Azurin is a small bacterial copper protein that carries electrons. The site considered here combines two short helical stretches, K62 to A64 and M85 to V87, with loops that present the nonpolar side chains of I60, P61, M34, M65, F135, P136 and M141 among polar residues such as D32, Q33, D90 and H138.

The target sequence is: MSMKQYALAGLFTLMAAPAMAAECSVVVESTDQMQFNTKEIVVSKACSAVEVELKHVGQIPKAAMGHNIVIAKAEDAAGVIADSMAVGVDKDYVKADDARILAHSALIGGGESTKFSIDPAKLEKDGAYEFFCTFPGHAAMMKGVVKVTD

The starting binder, an 85-residue minibinder, is: DFFKKLKEQAEKFENGEFSFEEFLEFYFKTFQYQLKNAIQFFLEKYENGEITLEEFIEEILEFIKQFLQQFLHELKKFLKKHHHQ

In silico complex, binder last:
């Protein structure tokens, strides 16, 4: 490869920038070790909805190692976690009719996947939002931020 | 093995067909496995200097508290279902 080819390739790579288009879907993985594979979910205001797919890449069933994603304001997270984990596995560890919950998935076990949508209109660009698992004991290890972008 | 037994018991629990002994064994095995993973997670953070020793202990205590609250909630449901007059 000649120096001329590297110079042309360099210019070509500089022009590849429109990967900045809003991403309106994301996959989050969760494990038998009580981990999410990310600490951030990006929600662009350019999206009419952001689809989140939660995958449980482990093997342990829902009753022993269930995972969900629940989204709330950072200031509400502790209360949402406490109230939702108390409702039991038969209710997916999500408190029904909790106005603090902005979006949530179903509770899933190993080998399962679920999808849910985040409505960007429910989130403010300057707001502080978190996502977490509400299976009892998991949130301290399984949490992250929801970053709102244009 | 332990992991296989945990999976079998979790499936039986989800199907709602279990004795009191099976209920207890399921929660003890679940606690053992989840506590081990919680300790490993926070121990790594302590060893990396991300949390203090006191913060490590507090996280483990909080994990145990949340698990016990879950267990007692389910024990109450189990006893009402199987001892209802």
């Amino acid at each position: 490869m000649s120096m001329k080819q590297y110079a042309l390739a360099g210019l070509f790579t500089l022009m590849a920038a429109p990967a900045m288009a809003a991403e309106c879907s994301v996959v989050v993985e969760s494990t038998d070790q009580m981990q999410f594979n990310t600490k951030e979910i990006v929600v662009s205001k350019a999206c009419s909805a952001v689809e989140v797919e939660l995958k449980h890449v482990g093997q342990i069933p829902k009753a022993a190692m269930g995972h969900n994603i629940v989204i709330a304001k950072a200031e509400d997270a502790a209360g949402v976690i406490a109230d939702s984990m108390a409702v039991g596995v038969d209710k997916d560890y999500v408190k029904a009719d909790d106005a603090r919950i902005l979006a949530h998935s179903a509770l899933i076990g190993g080998g399962e996947s679920t999808k849910f949508s985040i409505d960007p209109a429910k989130l403010e660009k300057d707001g502080a939002y978190e996502f977490f698992c509400t299976f009892p004991g998991h949130a301290a290890m399984m949490k992250g931020v929801v970053k709102v972008t244009d | 093995d332990f992991f296989k037994k945990l999976k079998e018991q979790a499936e039986k629990f989800e199907n709602g067909e279990f004795s009191f002994e099976e209920f207890l064994e399921f929660y003890f095995k679940t606690f053992q496995y989840q506590l081990k993973n919680a300790i490993q997670f926070f121990l790594e953070k302590y060893e990396n200097g991300e949390i203090t020793l006191e913060e490590f202990i507090e996280e483990i205590l909080e994990f145990i508290k949340q698990f016990l609250q879950q267990f007692l909630h389910e024990l109450k449901k189990f006893l009402k279902k199987h001892h209802h007059q």

Three binder helices meet the site. Helix 1 lies along target I60 to A64, helix 2 reaches from A64 to M141, and helix 3 lies by P136, G137 and D90. All structures and binding outcomes here come from computation, not experiment. Each trial is compared with the parent sequence, the best design up to that point, and substitutions always refer to the binder.

In the first trial, Q34→S may leave the binder about as potent as the parent sequence. Binder Q34 packs against target M34 and M65 and hydrogen-bonds to H138 and the A64 backbone. The shorter serine keeps only the M34 contact, and binder Y33 loses its bond to the target D32 backbone. Binder F63 now reaches M34, perhaps compensating. The substitution is not retained.

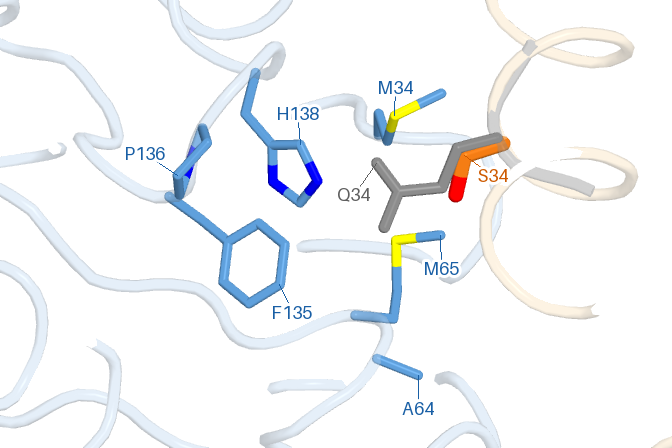
Q34→S beside target M34, A64, M65 and H138, with the old side chain gray, the new one orange and target residues blue. Throughout, dashed lines are the polar contacts of just the one model drawn; the description keeps to bonds found in a majority of the models.

If Y33→K + K77→V is applied, the parent sequence is predicted to remain the better binder by far. Lysine at 33 still touches target I60 but gives up the tyrosine's packing on M65 and its hydrogen bonds to Q33 and the D32 backbone. In helix 3, uncharged valine cannot maintain the salt bridge to target D90. Either loss could be responsible, and both substitutions are discarded.

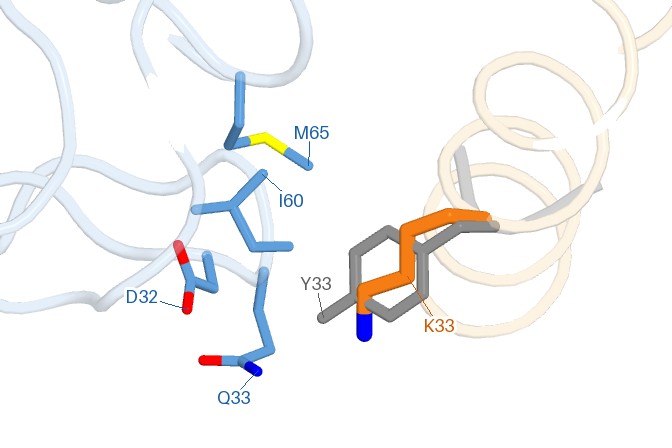
Y33→K with target D32, Q33, I60 and M65.

The F41→Y + Q66→T pair reduces predicted affinity and is also dropped. Tyrosine in helix 2 preserves the phenylalanine's contacts with target Q35 and M141. Threonine in helix 3 still packs against target M85 and G137 and adds P136, but lacks the glutamine's hydrogen bond to the G137 backbone. That missing bond is a plausible cause, although the added hydroxyl at 41 may contribute.

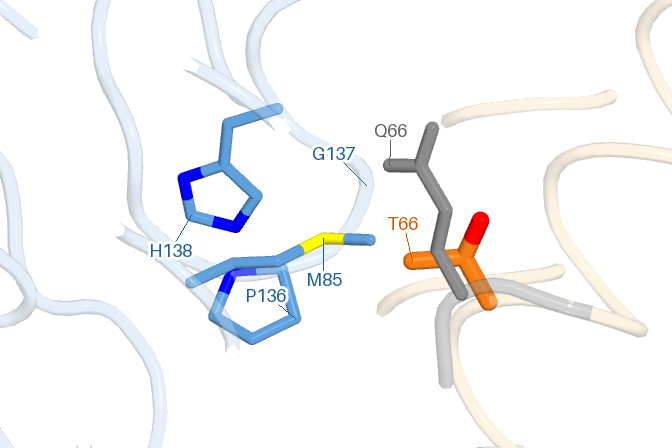
Q66→T with target M85, P136 and G137.

Q34→S + Q66→E is expected to weaken the complex, so the parent sequence stands. Serine now only grazes target M34, A64 and M65, while glutamate reproduces the contacts of Q66 with target M85 and G137. Since Q34→S alone appeared neutral, the new charge or the combination may be at fault.

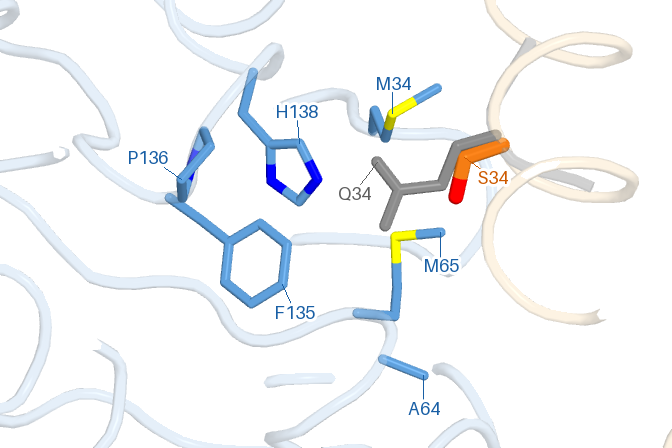
Q34→S near target M34, A64, M65 and H138.

L6→F may yield a binder as potent as the parent sequence. Leucine and phenylalanine both rest on target I60 and A64, so this helix 1 position seems to accommodate a larger hydrophobic group without profiting from it. Leucine is kept.

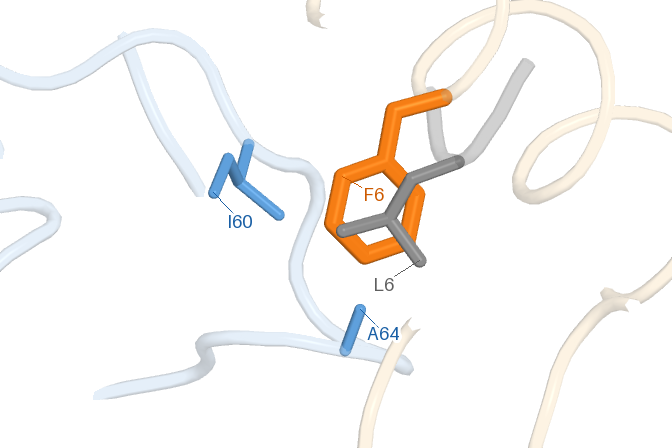
L6→F against target I60 and A64.

With K5→E + Q34→S, the parent sequence is roughly matched in predicted binding and stays in place. Position 5, in helix 1, has no stable contact with the target under either charge. Serine again retains only target M34, while binder F63 picks up M34 and binder Y33 packs against target D32.

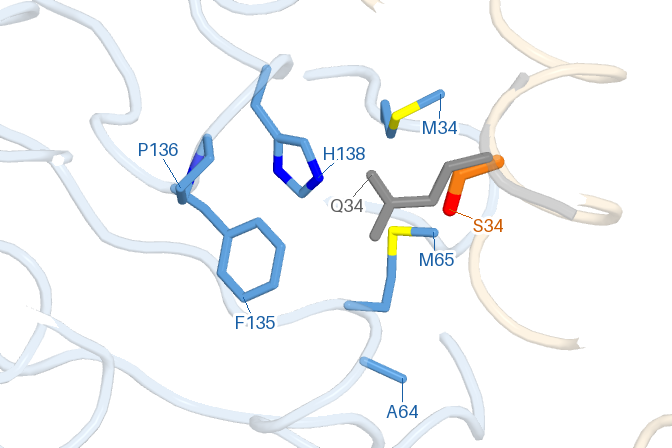
Q34→S with target M34, A64, M65 and H138.

The A38→V substitution is neutral with respect to computed affinity and is not adopted. In helix 2, valine keeps the alanine's contact with target M141 and extends to M34, but binder F63 loses its contact with M141. The added bulk may simply redistribute the hydrophobic packing.

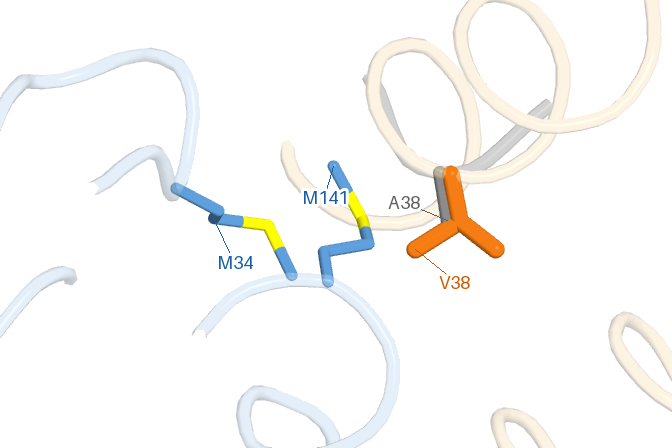
A38→V beside target M34 and M141.

Y33→W + Q70→M is expected to strengthen the complex, and this variant becomes the parent sequence. Tryptophan keeps the hydrogen bond to the target D32 backbone and the contact with I60, and packs against D32 while releasing Q33 and M65. In helix 3, methionine trades the glutamine's hydrogen bond to target Y93 for packing on Y93 and F135, in addition to P136. A flexible nonpolar chain plausibly suits those rings, but neither substitution can be credited alone.

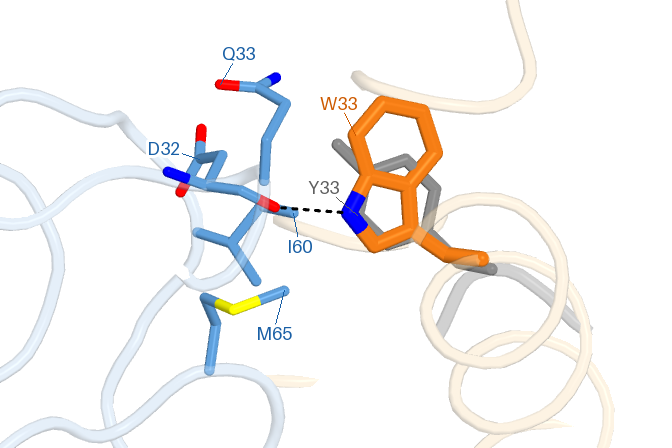
Y33→W with target D32, Q33, I60 and M65.

A38→K + F63→V may render the binder far less potent, and the pair is rejected. Lysine still touches target M141 but brings a charge to a nonpolar surface. In helix 3, valine hardly reaches target G137, where phenylalanine covered both G137 and M141. Binder Q34 also shifts from target A64, M65 and H138 to the P136 backbone. A poorly solvated charge beside thinner packing could account for the decline.

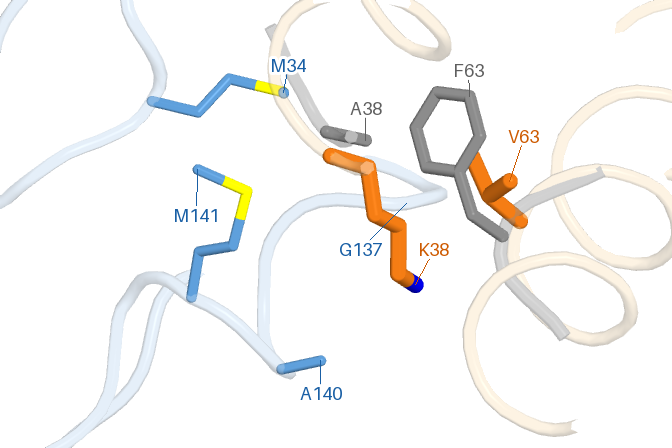
A38→K + F63→V near target M34, G137, A140 and M141.

If Q34→S is made in the parent sequence that now carries W33 and M70, that parent is predicted to be the better binder, and it is retained. The local change is familiar, with serine touching only target M34 and binder F63 moving onto it. This time, however, binder E14 in helix 1 loses its packing on target A63 and its hydrogen bonds to the K62 and A63 backbone, which may explain the different outcome.

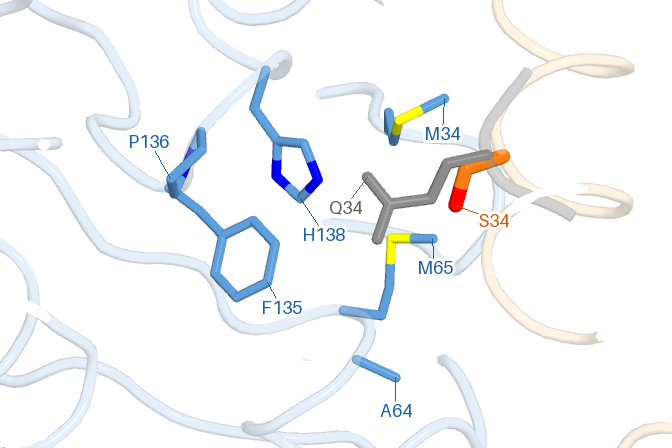
Q34→S among target M34, A64, M65 and H138.

The T30→M substitution enhances predicted affinity and is carried forward into the parent sequence. Both residues pack from helix 2 against target A64, and binder L6 loses its contact with target I60, so the contacts alone do not explain the gain. Methionine may fill the space over the alanine more completely, and it generally suits a helix better than β-branched threonine.

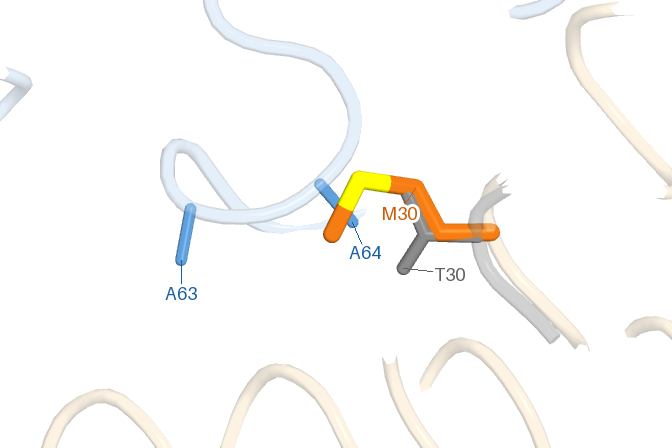
T30→M beside target A63 and A64.

With M30 present, Q34→S is expected to leave the strength of the complex about unchanged, and glutamine stays. Serine once more forfeits target A64, M65 and H138, and binder F63 gains M34. Binder K7 slips off target Q59, but E14 keeps its hold, consistent with its release having mattered earlier.

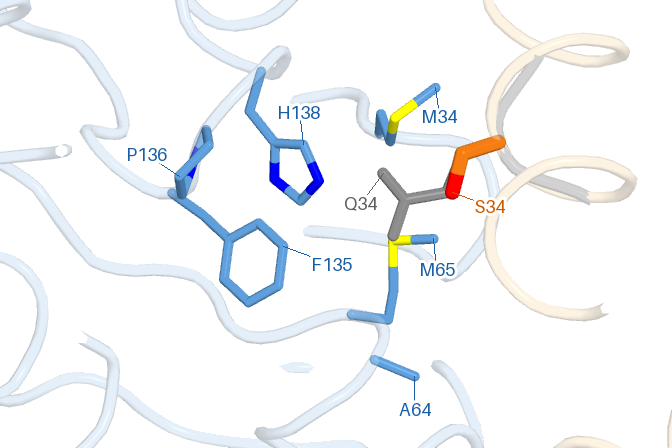
Q34→S with target M34, A64, M65 and H138.

Q34→P may make the binder much less potent, and it is discarded. Proline packs against target M34 and M65 but makes no hydrogen bond to A64 or H138. Because serine can lose those bonds at little predicted cost, the likelier cause is distortion of helix 2 by a residue with no backbone NH. Helix 1 also rearranges, with binder F3 leaving target D32 and Q59.

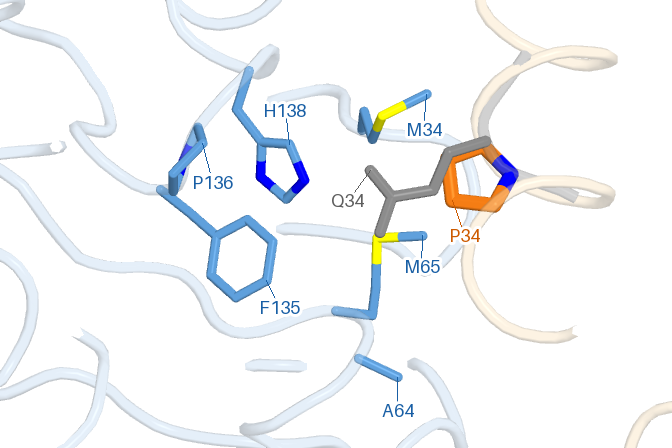
Q34→P with target M34, A64, M65 and H138.

If F63→L is introduced, the variant is predicted to match the parent sequence, which is kept. Leucine loses target M141 and only brushes G137, while binder Q69 gains target M85. Binder Q34 shifts to the target P136 backbone just as it did with A38→K + F63→V. That shift is therefore unlikely to explain the earlier large decline, which points instead to the lysine, the smaller valine, or both.

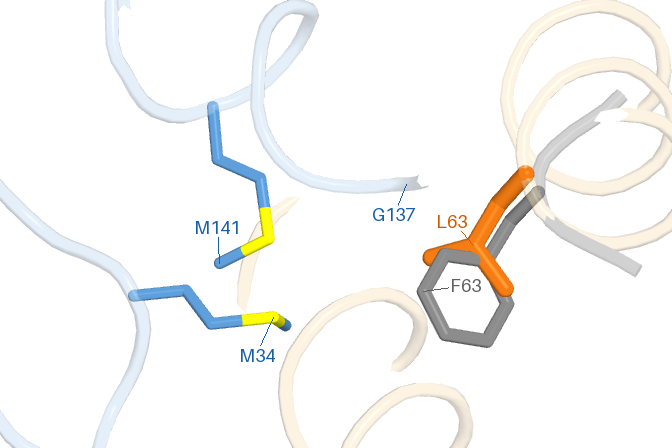
F63→L near target M34, G137 and M141.

The Q66→Y + M70→Y pair reduces computed affinity and is set aside. Y66 exchanges the hydrogen bond to the target G137 backbone for one to the I81 backbone and adds packing on P136. Y70 leaves target F135, keeps P136, packs against M85 and Y93, and hydrogen-bonds to Y93. Meanwhile, binder Q34 loses target M65 and binder F41 loses target Q35. The bulky rings may gain their contacts on helix 3 at the expense of the fit of helix 2.

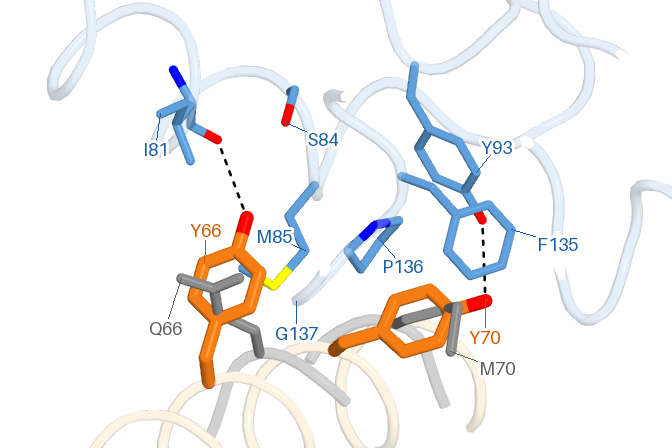
Q66→Y + M70→Y with target I81, M85, Y93, F135, P136 and G137.

F3→Y + Q66→E is expected to leave the complex about as stable as before, and neither substitution is kept. In helix 1, tyrosine preserves packing on target D32, Q59 and I60 and adds a hydrogen bond to D32. Glutamate retains the contacts with target M85 and G137, including the backbone bond, while binder F41 loses target Q35. The substitutions may each be neutral or may offset one another.

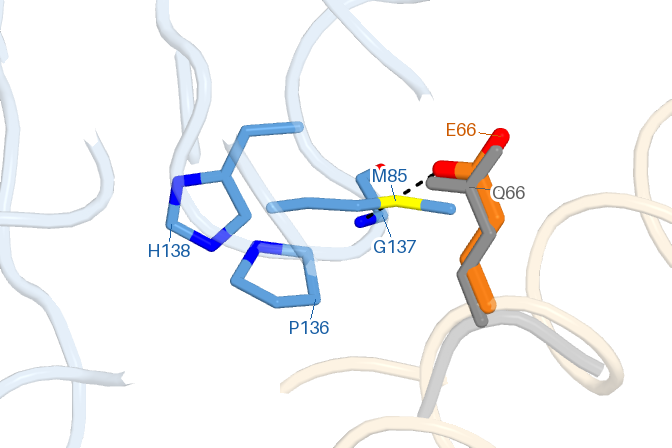
Q66→E with target M85, P136 and G137.

The best design overall carries T30→M + Y33→W + Q70→M. It is predicted to bind better than the starting design, and its interface is modelled with confidence.

Its sequence is: DFFKKLKEQAEKFENGEFSFEEFLEFYFKMFQWQLKNAIQFFLEKYENGEITLEEFIEEILEFIKQFLQMFLHELKKFLKKHHHQ

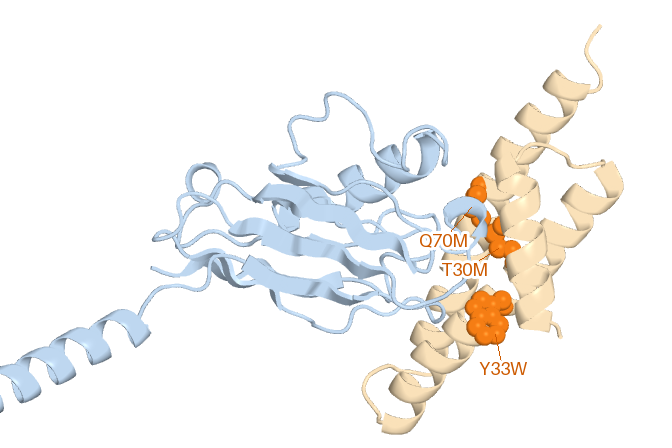
The final complex, with the target pale blue, the binder pale orange and the side chains that differ from the start as orange spheres.

The predictions favor a largely hydrophobic binder face edged with polar anchors. They prefer methionine at binder position 30, over target A64, and the combination of tryptophan at 33, by target D32 and I60, with methionine at 70, on target F135 and P136. Around target M141, the design uses phenylalanines at 41, 42 and 63 and a small nonpolar residue at 38, although leucine at 63 and valine at 38 are tolerated. Extra bulk at 6 brings no predicted benefit.

Among the polar positions, the models favor keeping binder E14 against the target K62 and A63 backbone, Q66 bonded to the target G137 backbone, and K77 paired with target D90, though none is tested by a substitution of its own. Glutamine is the safer choice at 34, since serine is at best neutral. The predictions argue most strongly against proline at 34 and against the pairs Y33→K + K77→V and A38→K + F63→V, each of which sets a lysine against a nonpolar target side chain while removing another contact. They also disfavor the variants with threonine or tyrosine at 66, both of which lack the bond to G137.